Interviewer: The target is an SMI1/KNR4 family (SUKH-1) protein from Selenomonas ruminantium.

Target sequence: MTIEQYMDELKIEKKDHNIIFEYPIPDELKRFLKKYEDTELPFGEIFDYGTIKKMSQRPPFNNEWFVFGKDKYFSYWVCKVDATKEEKVYTTWDHEMDECVGEAVCSDLLEFLTSCELDYDDFEDTVTTYTAILYNKASLSTLALINNILGLQISPKELLEKSKRCPNILGTVSHKTMKKAEDETYRFIKQYVKFNKRDW

Starting minibinder: MTKEEKIEQNRAYRLVMYFSSLIMKKYLRENPEYIGQPELLLSMIISALRIFIKEKNLIVTEEKIQRAAVAVYNEVIAAARQ

In silico complex, binder last:
Amino acid sequence: MTIEQYMDELKIEKKDHNIIFEYPIPDELKRFLKKYEDTELPFGEIFDYGTIKKMSQRPPFNNEWFVFGKDKYFSYWVCKVDATKEEKVYTTWDHEMDECVGEAVCSDLLEFLTSCELDYDDFEDTVTTYTAILYNKASLSTLALINNILGLQISPKELLEKSKRCPNILGTVSHKTMKKAEDETYRFIKQYVKFNKRDW
Amino acid sequence: MTKEEKIEQNRAYRLVMYFSSLIMKKYLRENPEYIGQPELLLSMIISALRIFIKEKNLIVTEEKIQRAAVAVYNEVIAAARQ
Repeated sequence: MTIEQYMDELKIEKKDHNIIFEYPIPDELKRFLKKYEDTELPFGEIFDYGTIKKMSQRPPFNNEWFVFGKDKYFSYWVCKVDATKEEKVYTTWDHEMDECVGEAVCSDLLEFLTSCELDYDDFEDTVTTYTAILYNKASLSTLALINNILGLQISPKELLEKSKRCPNILGTVSHKTMKKAEDETYRFIKQYVKFNKRDW
Repeated sequence: MTKEEKIEQNRAYRLVMYFSSLIMKKYLRENPEYIGQPELLLSMIISALRIFIKEKNLIVTEEKIQRAAVAVYNEVIAAARQ
């Protein structure tokens, strides 16, 4: 898959920007920014070149790192200036840090952006939780199975009490755990349990 | 501290920052009057953060919880003035 195909799948229109690059950065990144500078992504933002220059020259980047975007989780997208062709050149840089805590992780811009998208999905899974609500009476063996599959660690006594007073809250689960009920093996859970997105 | 521990602590702080941003935007959307009550808003965010941190077993100092809530508040207010 090409980077243009990837951007097309994100429904991002390419443009024609006339940029004179002042930094020794990869040609792929130069070509990318000519098409996609100043662009919002589902998982971040690609800066306009004026912002890139302003950010890259300020501490802690000091023109040693080319800052071309950010995610939604307080990290910048950076490229190592004047890297050799063998070096991994793309990484994230925590917004609050005076130094890069991670290694350069990718040598390929598509690989880097794809990894940023995966990281976005993991953050969203972590912050998105559901209240599991028992709506129908079930046998203790069925309740114990649901309890184990959902990882709720409820005592058998409490399970029985909750089942007598449906609808009743079982607990909170992650997005990934909620999606288990869509798996063919565990789909029976939806006969007894509904999941409401948690209201914080 | 090992490199792996630094990365894990950094990720925990980024989760706290992001959660704070989500909840603050939600509270302001539902209750626009809170923009004039920063102490109340920050108190509500910090309370939600403590519950979130406990549920996700995150290791985050109280100082960092307070910093995250204030930093997110300042970013939201700065964006509203542009």

Designer: All structures and binding outcomes here are computed, not measured.

Interviewer: True or false: lysine in place of the binder's Tyr18, with tyrosine in place of Ala71, would boost affinity.

Designer: True, predicted affinity goes up, and this becomes the template for further mutations. The binder shifts, and position 18, on helix 1, trades a hydrogen bond with target Glu124 for a salt bridge with Asp119. On helix 4, the larger Tyr71 reaches target His95 and Glu96. Either mutation could be responsible.

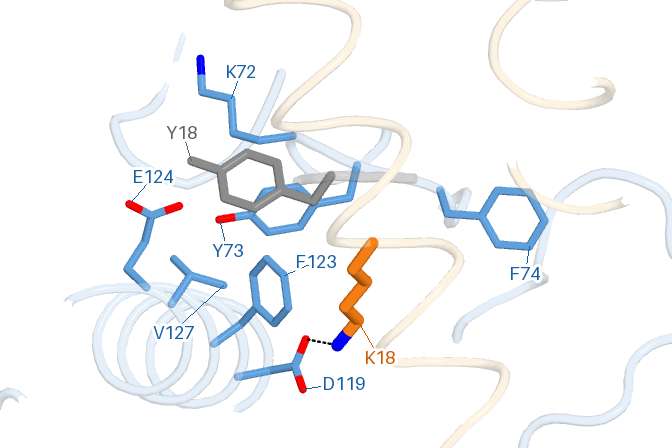
Lysine (orange) in place of Tyr18 (gray), with target Tyr73, Asp119 and Glu124 (blue). In every panel, a dashed line is a polar contact in that particular model; the text goes by what most predictions agree on, which may be fewer bonds.

Interviewer: State whether isoleucine in place of Leu15, with arginine in place of Lys56, is favourable for binding.

Designer: Very unfavourable, by prediction. In the template, Leu15 rests against target Phe123, and Lys56, on helix 3, hydrogen-bonds to target Thr126's backbone. The variant cannot be placed reliably, so contacts cannot explain the drop.

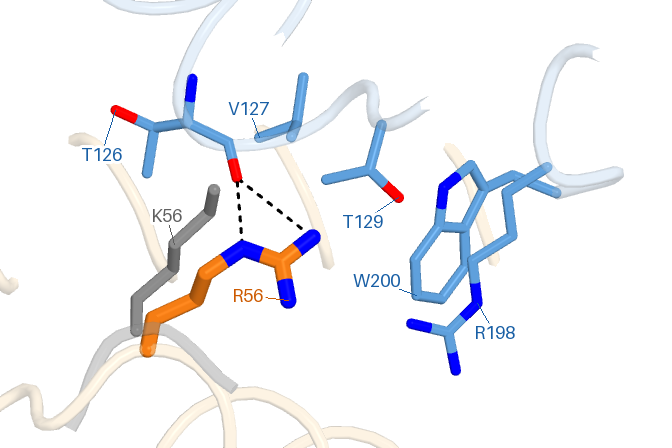
Arginine in place of Lys56, with target Thr126 and Trp200.

Interviewer: With histidine in place of Lys18 and glutamine in place of Tyr71, does the binder hold on as well?

Designer: No, it is modelled to hold on far less well. His18 reaches the backbone of target Lys72 but lacks lysine's bridge to Asp119, while Gln71 finds no lasting partner. Losing the charge, the ring or both may be costly.

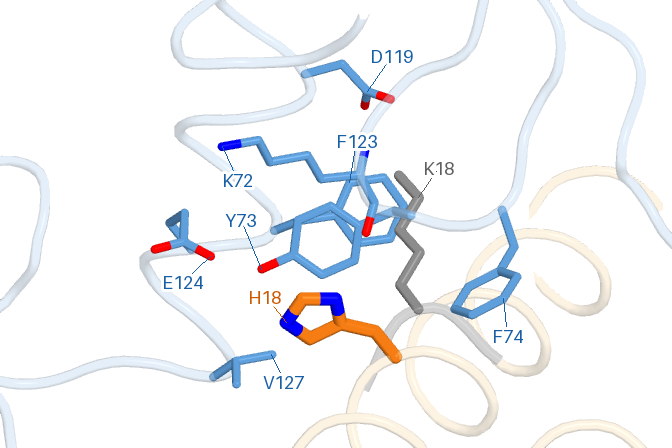
Histidine in place of Lys18, with target Lys72, Tyr73 and Asp119.

Interviewer: Does leucine in place of Ile23, with threonine in place of Lys56, cost affinity?

Designer: Yes, much predicted affinity is lost. Leu23 only grazes target Trp200, which isoleucine sat against, and Thr56 lets go of target Thr126. This step cannot separate the two effects.

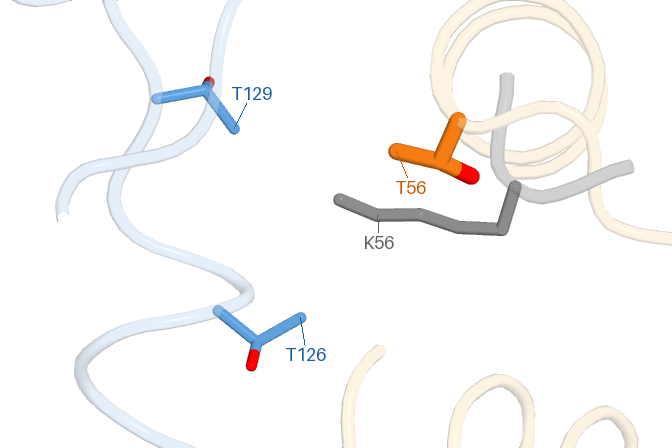
Threonine in place of Lys56, with target Thr126 and Thr129.

Interviewer: Would tyrosine in place of Lys26 make a stronger or weaker candidate?

Designer: Much weaker, the prediction suggests. Lys26, on helix 1, forms a salt bridge with target Asp199, which tyrosine hardly contacts. An uncharged ring probably cannot replace that attraction.

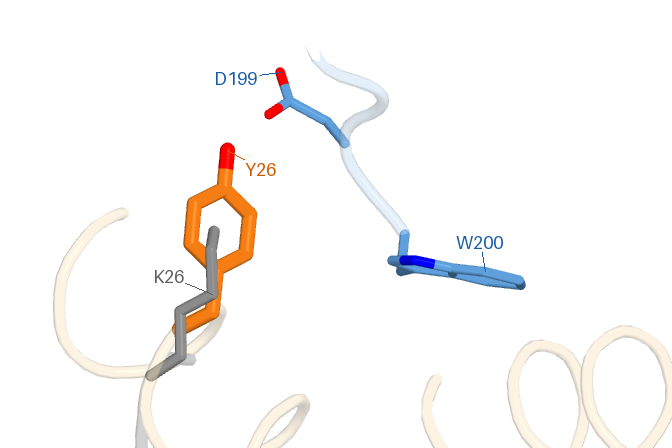
Tyrosine in place of Lys26, with target Asp199 and Trp200.

Interviewer: Is asparagine in place of Arg14, with leucine in place of Tyr71, predicted to strengthen binding?

Designer: No, predicted binding is far weaker, and no dependable arrangement emerges. The mutations remove the charge that paired with target Asp94 and the ring that lay against target His95 and Glu96. Either might matter.

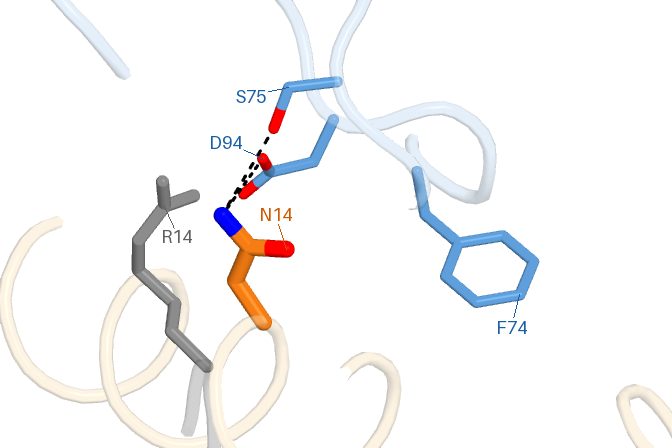
Asparagine in place of Arg14, with target Phe74 and Asp94.

Interviewer: True or false: asparagine in place of Lys56 would boost affinity.

Designer: True, computed affinity rises, and Asn56 joins the template. It loses the hydrogen bond to target Thr126, so that bond appears dispensable. Elsewhere, binder Lys6 pairs with target Glu99 and binder Arg14 meets target Met97, but the local contacts don't explain the gain.

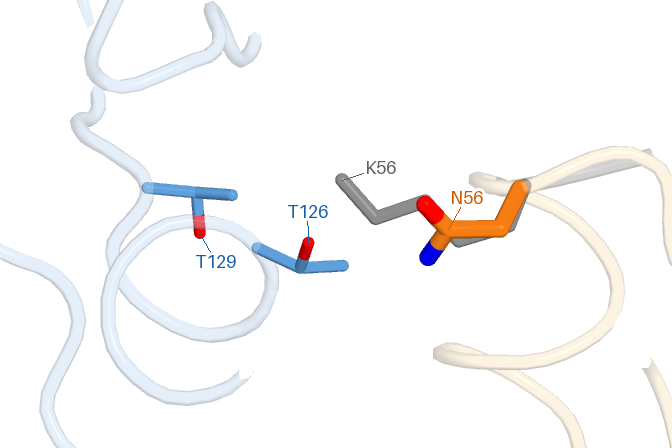
Asparagine in place of Lys56, with target Thr126 and Thr129.

Interviewer: Is tyrosine in place of Lys18, with leucine in place of Ala48, favourable or unfavourable?

Designer: Neither; it looks neutral in the model, so the template stays. Tyr18 gives up the bridge to target Asp119 for broader packing and hydrogen bonds to target Tyr120 and Glu124, perhaps an even trade. Position 48, on helix 3, only brushes target Trp200 with either side chain.

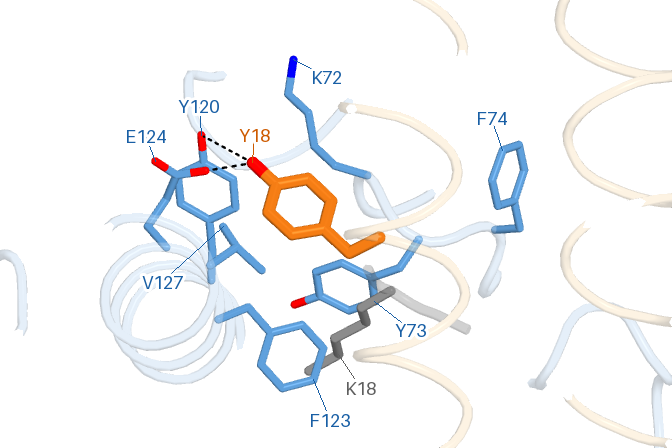
Tyrosine in place of Lys18, with target Tyr120, Phe123 and Glu124.

Interviewer: With arginine in place of Tyr13 and glutamine in place of Lys25, does the binder still hold on as well?

Designer: Yes, and even better by prediction, so both helix 1 mutations enter the template. As the binder shifts, position 13 leaves target Met97 and takes over the salt bridge to target Asp94 from binder Arg14. Position 25 moves from target Lys72's backbone to Phe74. Arginine plausibly suits the acidic loop, though neither mutation is isolated.

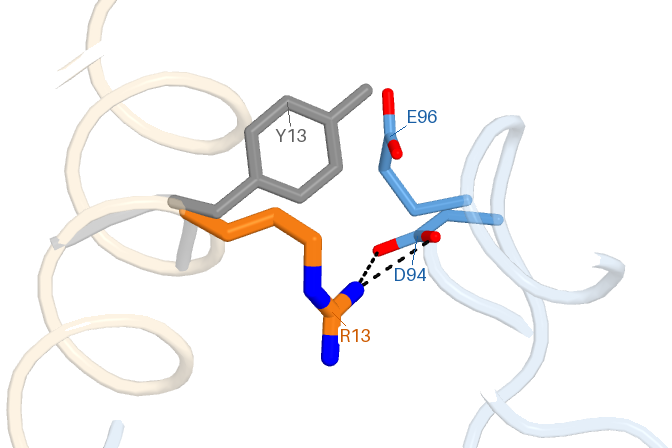
Arginine in place of Tyr13, with target Asp94 and Glu96 and the old binder overlaid on the new pose.

Interviewer: Does the variant with glutamine in place of Phe19 lose affinity?

Designer: Yes, modelled affinity falls. Phe19, on helix 1, touches target Phe123, Val127 and Trp200; glutamine keeps only Phe123, and binder Ile23 also loses Trp200. A polar amide seems poorly matched to this hydrophobic patch.

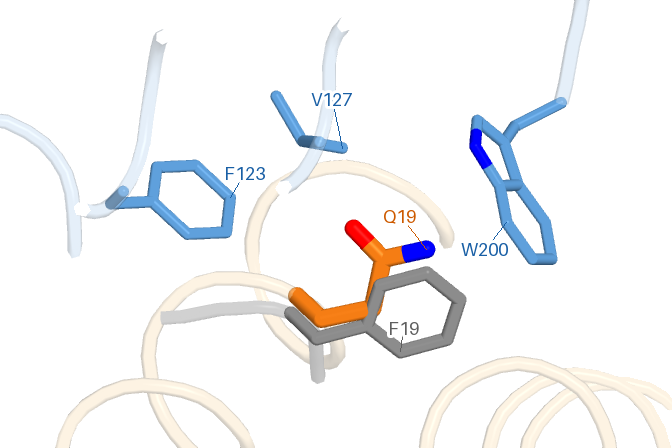
Glutamine in place of Phe19, with target Phe123, Val127 and Trp200.

Interviewer: Would tyrosine in place of Ser21, with phenylalanine in place of Lys26, give a stronger or weaker candidate?

Designer: Far weaker, as computed. Tyr21 adds contact with target Phe74, and Phe26 stays against target Trp200 but cannot pair with Asp199. The binder shifts, and its Arg13 and Arg14 lose salt bridges too. This fits a need for charge at 26, although Tyr21 may contribute.

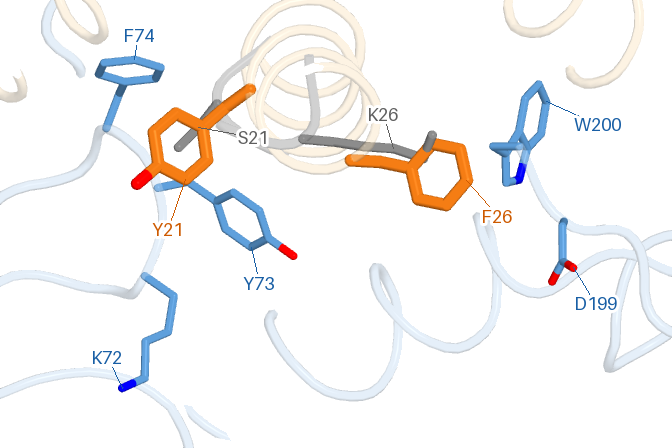
Tyrosine in place of Ser21 and phenylalanine in place of Lys26, with target Tyr73, Phe74, Asp199 and Trp200.

Interviewer: Is a variant with tyrosine in place of Lys18 and glutamate in place of Asn56 predicted to bind more strongly?

Designer: No, it is expected to bind more weakly. Tyr18 again packs widely but forfeits lysine's salt bridge, now with target Asp71. Glu56 leans on target Thr126. Making the binder more negative may hurt beside this acidic surface.

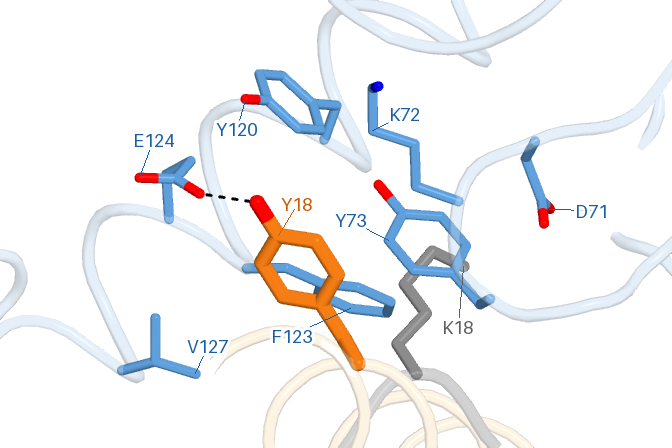
Tyrosine in place of Lys18, with target Asp71, Tyr73 and Glu124.

Interviewer: True or false: glutamine in place of Phe19, with alanine in place of Tyr71, would boost affinity.

Designer: False; predicted affinity drops sharply, with no trustworthy placement. The template's Tyr71 hydrogen-bonds to target Phe74's backbone and lies against Asp94 and His95. Gln19 alone does less harm, suggesting that losing the tyrosine adds to the damage.

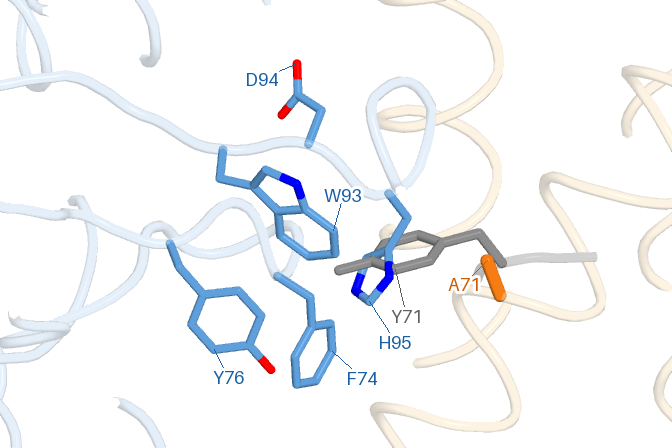
Alanine in place of Tyr71, with target Phe74, Asp94 and His95.

Interviewer: State whether asparagine in place of Lys26, with leucine in place of Glu75, is favourable.

Designer: Unfavourable, the prediction says. Asn26 loses target Asp199 and Trp200. On helix 4, Leu75 lacks glutamate's hydrogen bond to target Tyr76 and only skims Phe74. Both losses could contribute.

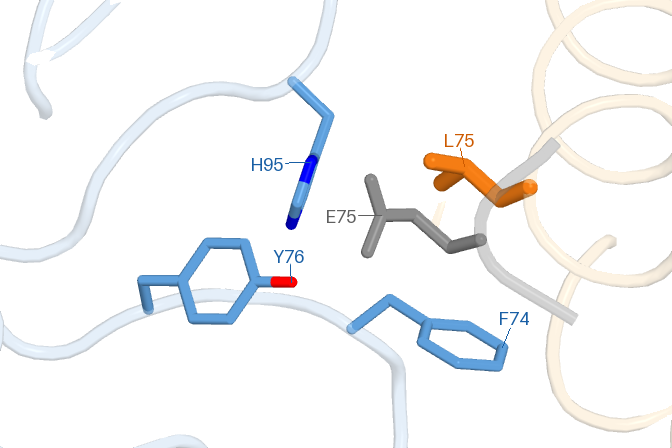
Leucine in place of Glu75, with target Phe74, Tyr76 and His95.

Interviewer: With valine in place of Phe19, does the binder hold on as well as before?

Designer: No, its predicted hold is far weaker, and its position is uncertain. Valine is hydrophobic but probably too short to span target Phe123, Val127 and Trp200, and it is less suited to a helix.

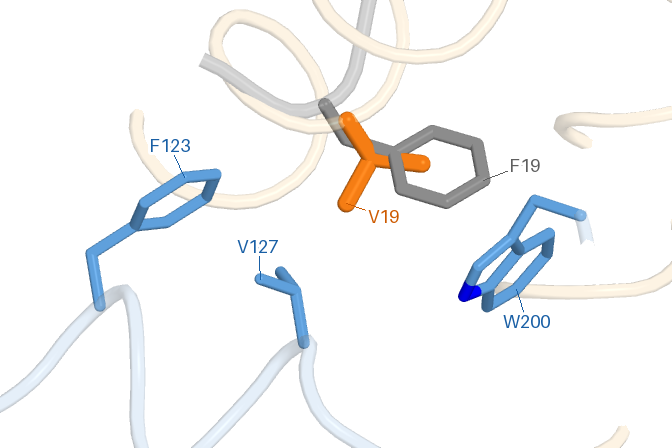
Valine in place of Phe19, with target Phe123, Val127 and Trp200.

Interviewer: Which design comes out best overall?

Designer: The template carrying Arg13, Lys18, Gln25, Asn56 and Tyr71. It is predicted to bind far better than the start, with a confidently modelled interface.

Final sequence: MTKEEKIEQNRARRLVMKFSSLIMQKYLRENPEYIGQPELLLSMIISALRIFIKENNLIVTEEKIQRAAVYVYNEVIAAARQ

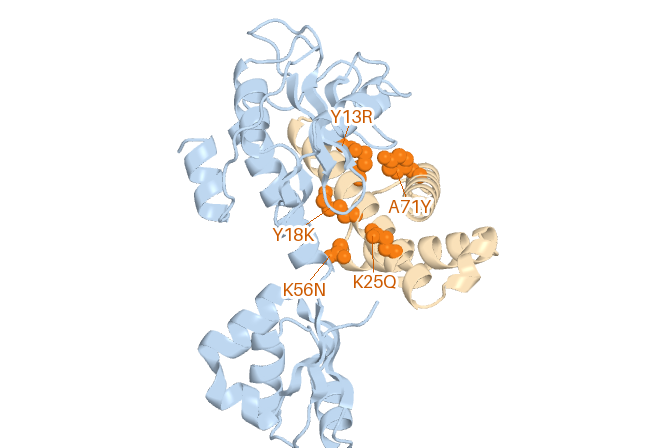
The final complex, with the target pale blue, the binder pale orange and side chains that differ from the start as orange spheres.

Interviewer: What does this target want from a binder?

Designer: The predictions favour a hydrophobic face on helix 1, bordered by positive charges. The clearest cases are a large aromatic side chain at 19, against target Phe123, Val127 and Trp200, and lysine at 26, paired with target Asp199. Binder Arg13, Arg14 and Lys18 also meet target aspartates, though that evidence comes from paired mutations, and tyrosine at 18 can be tolerated.

On helix 4, they favour tyrosine at 71 beside target His95 and, less certainly, glutamate at 75 for target Tyr76. On helix 3, asparagine at 56 is preferred to lysine despite making little contact. They argue against small or polar side chains at 19, removing the charge at 26 and giving up the ring at 71.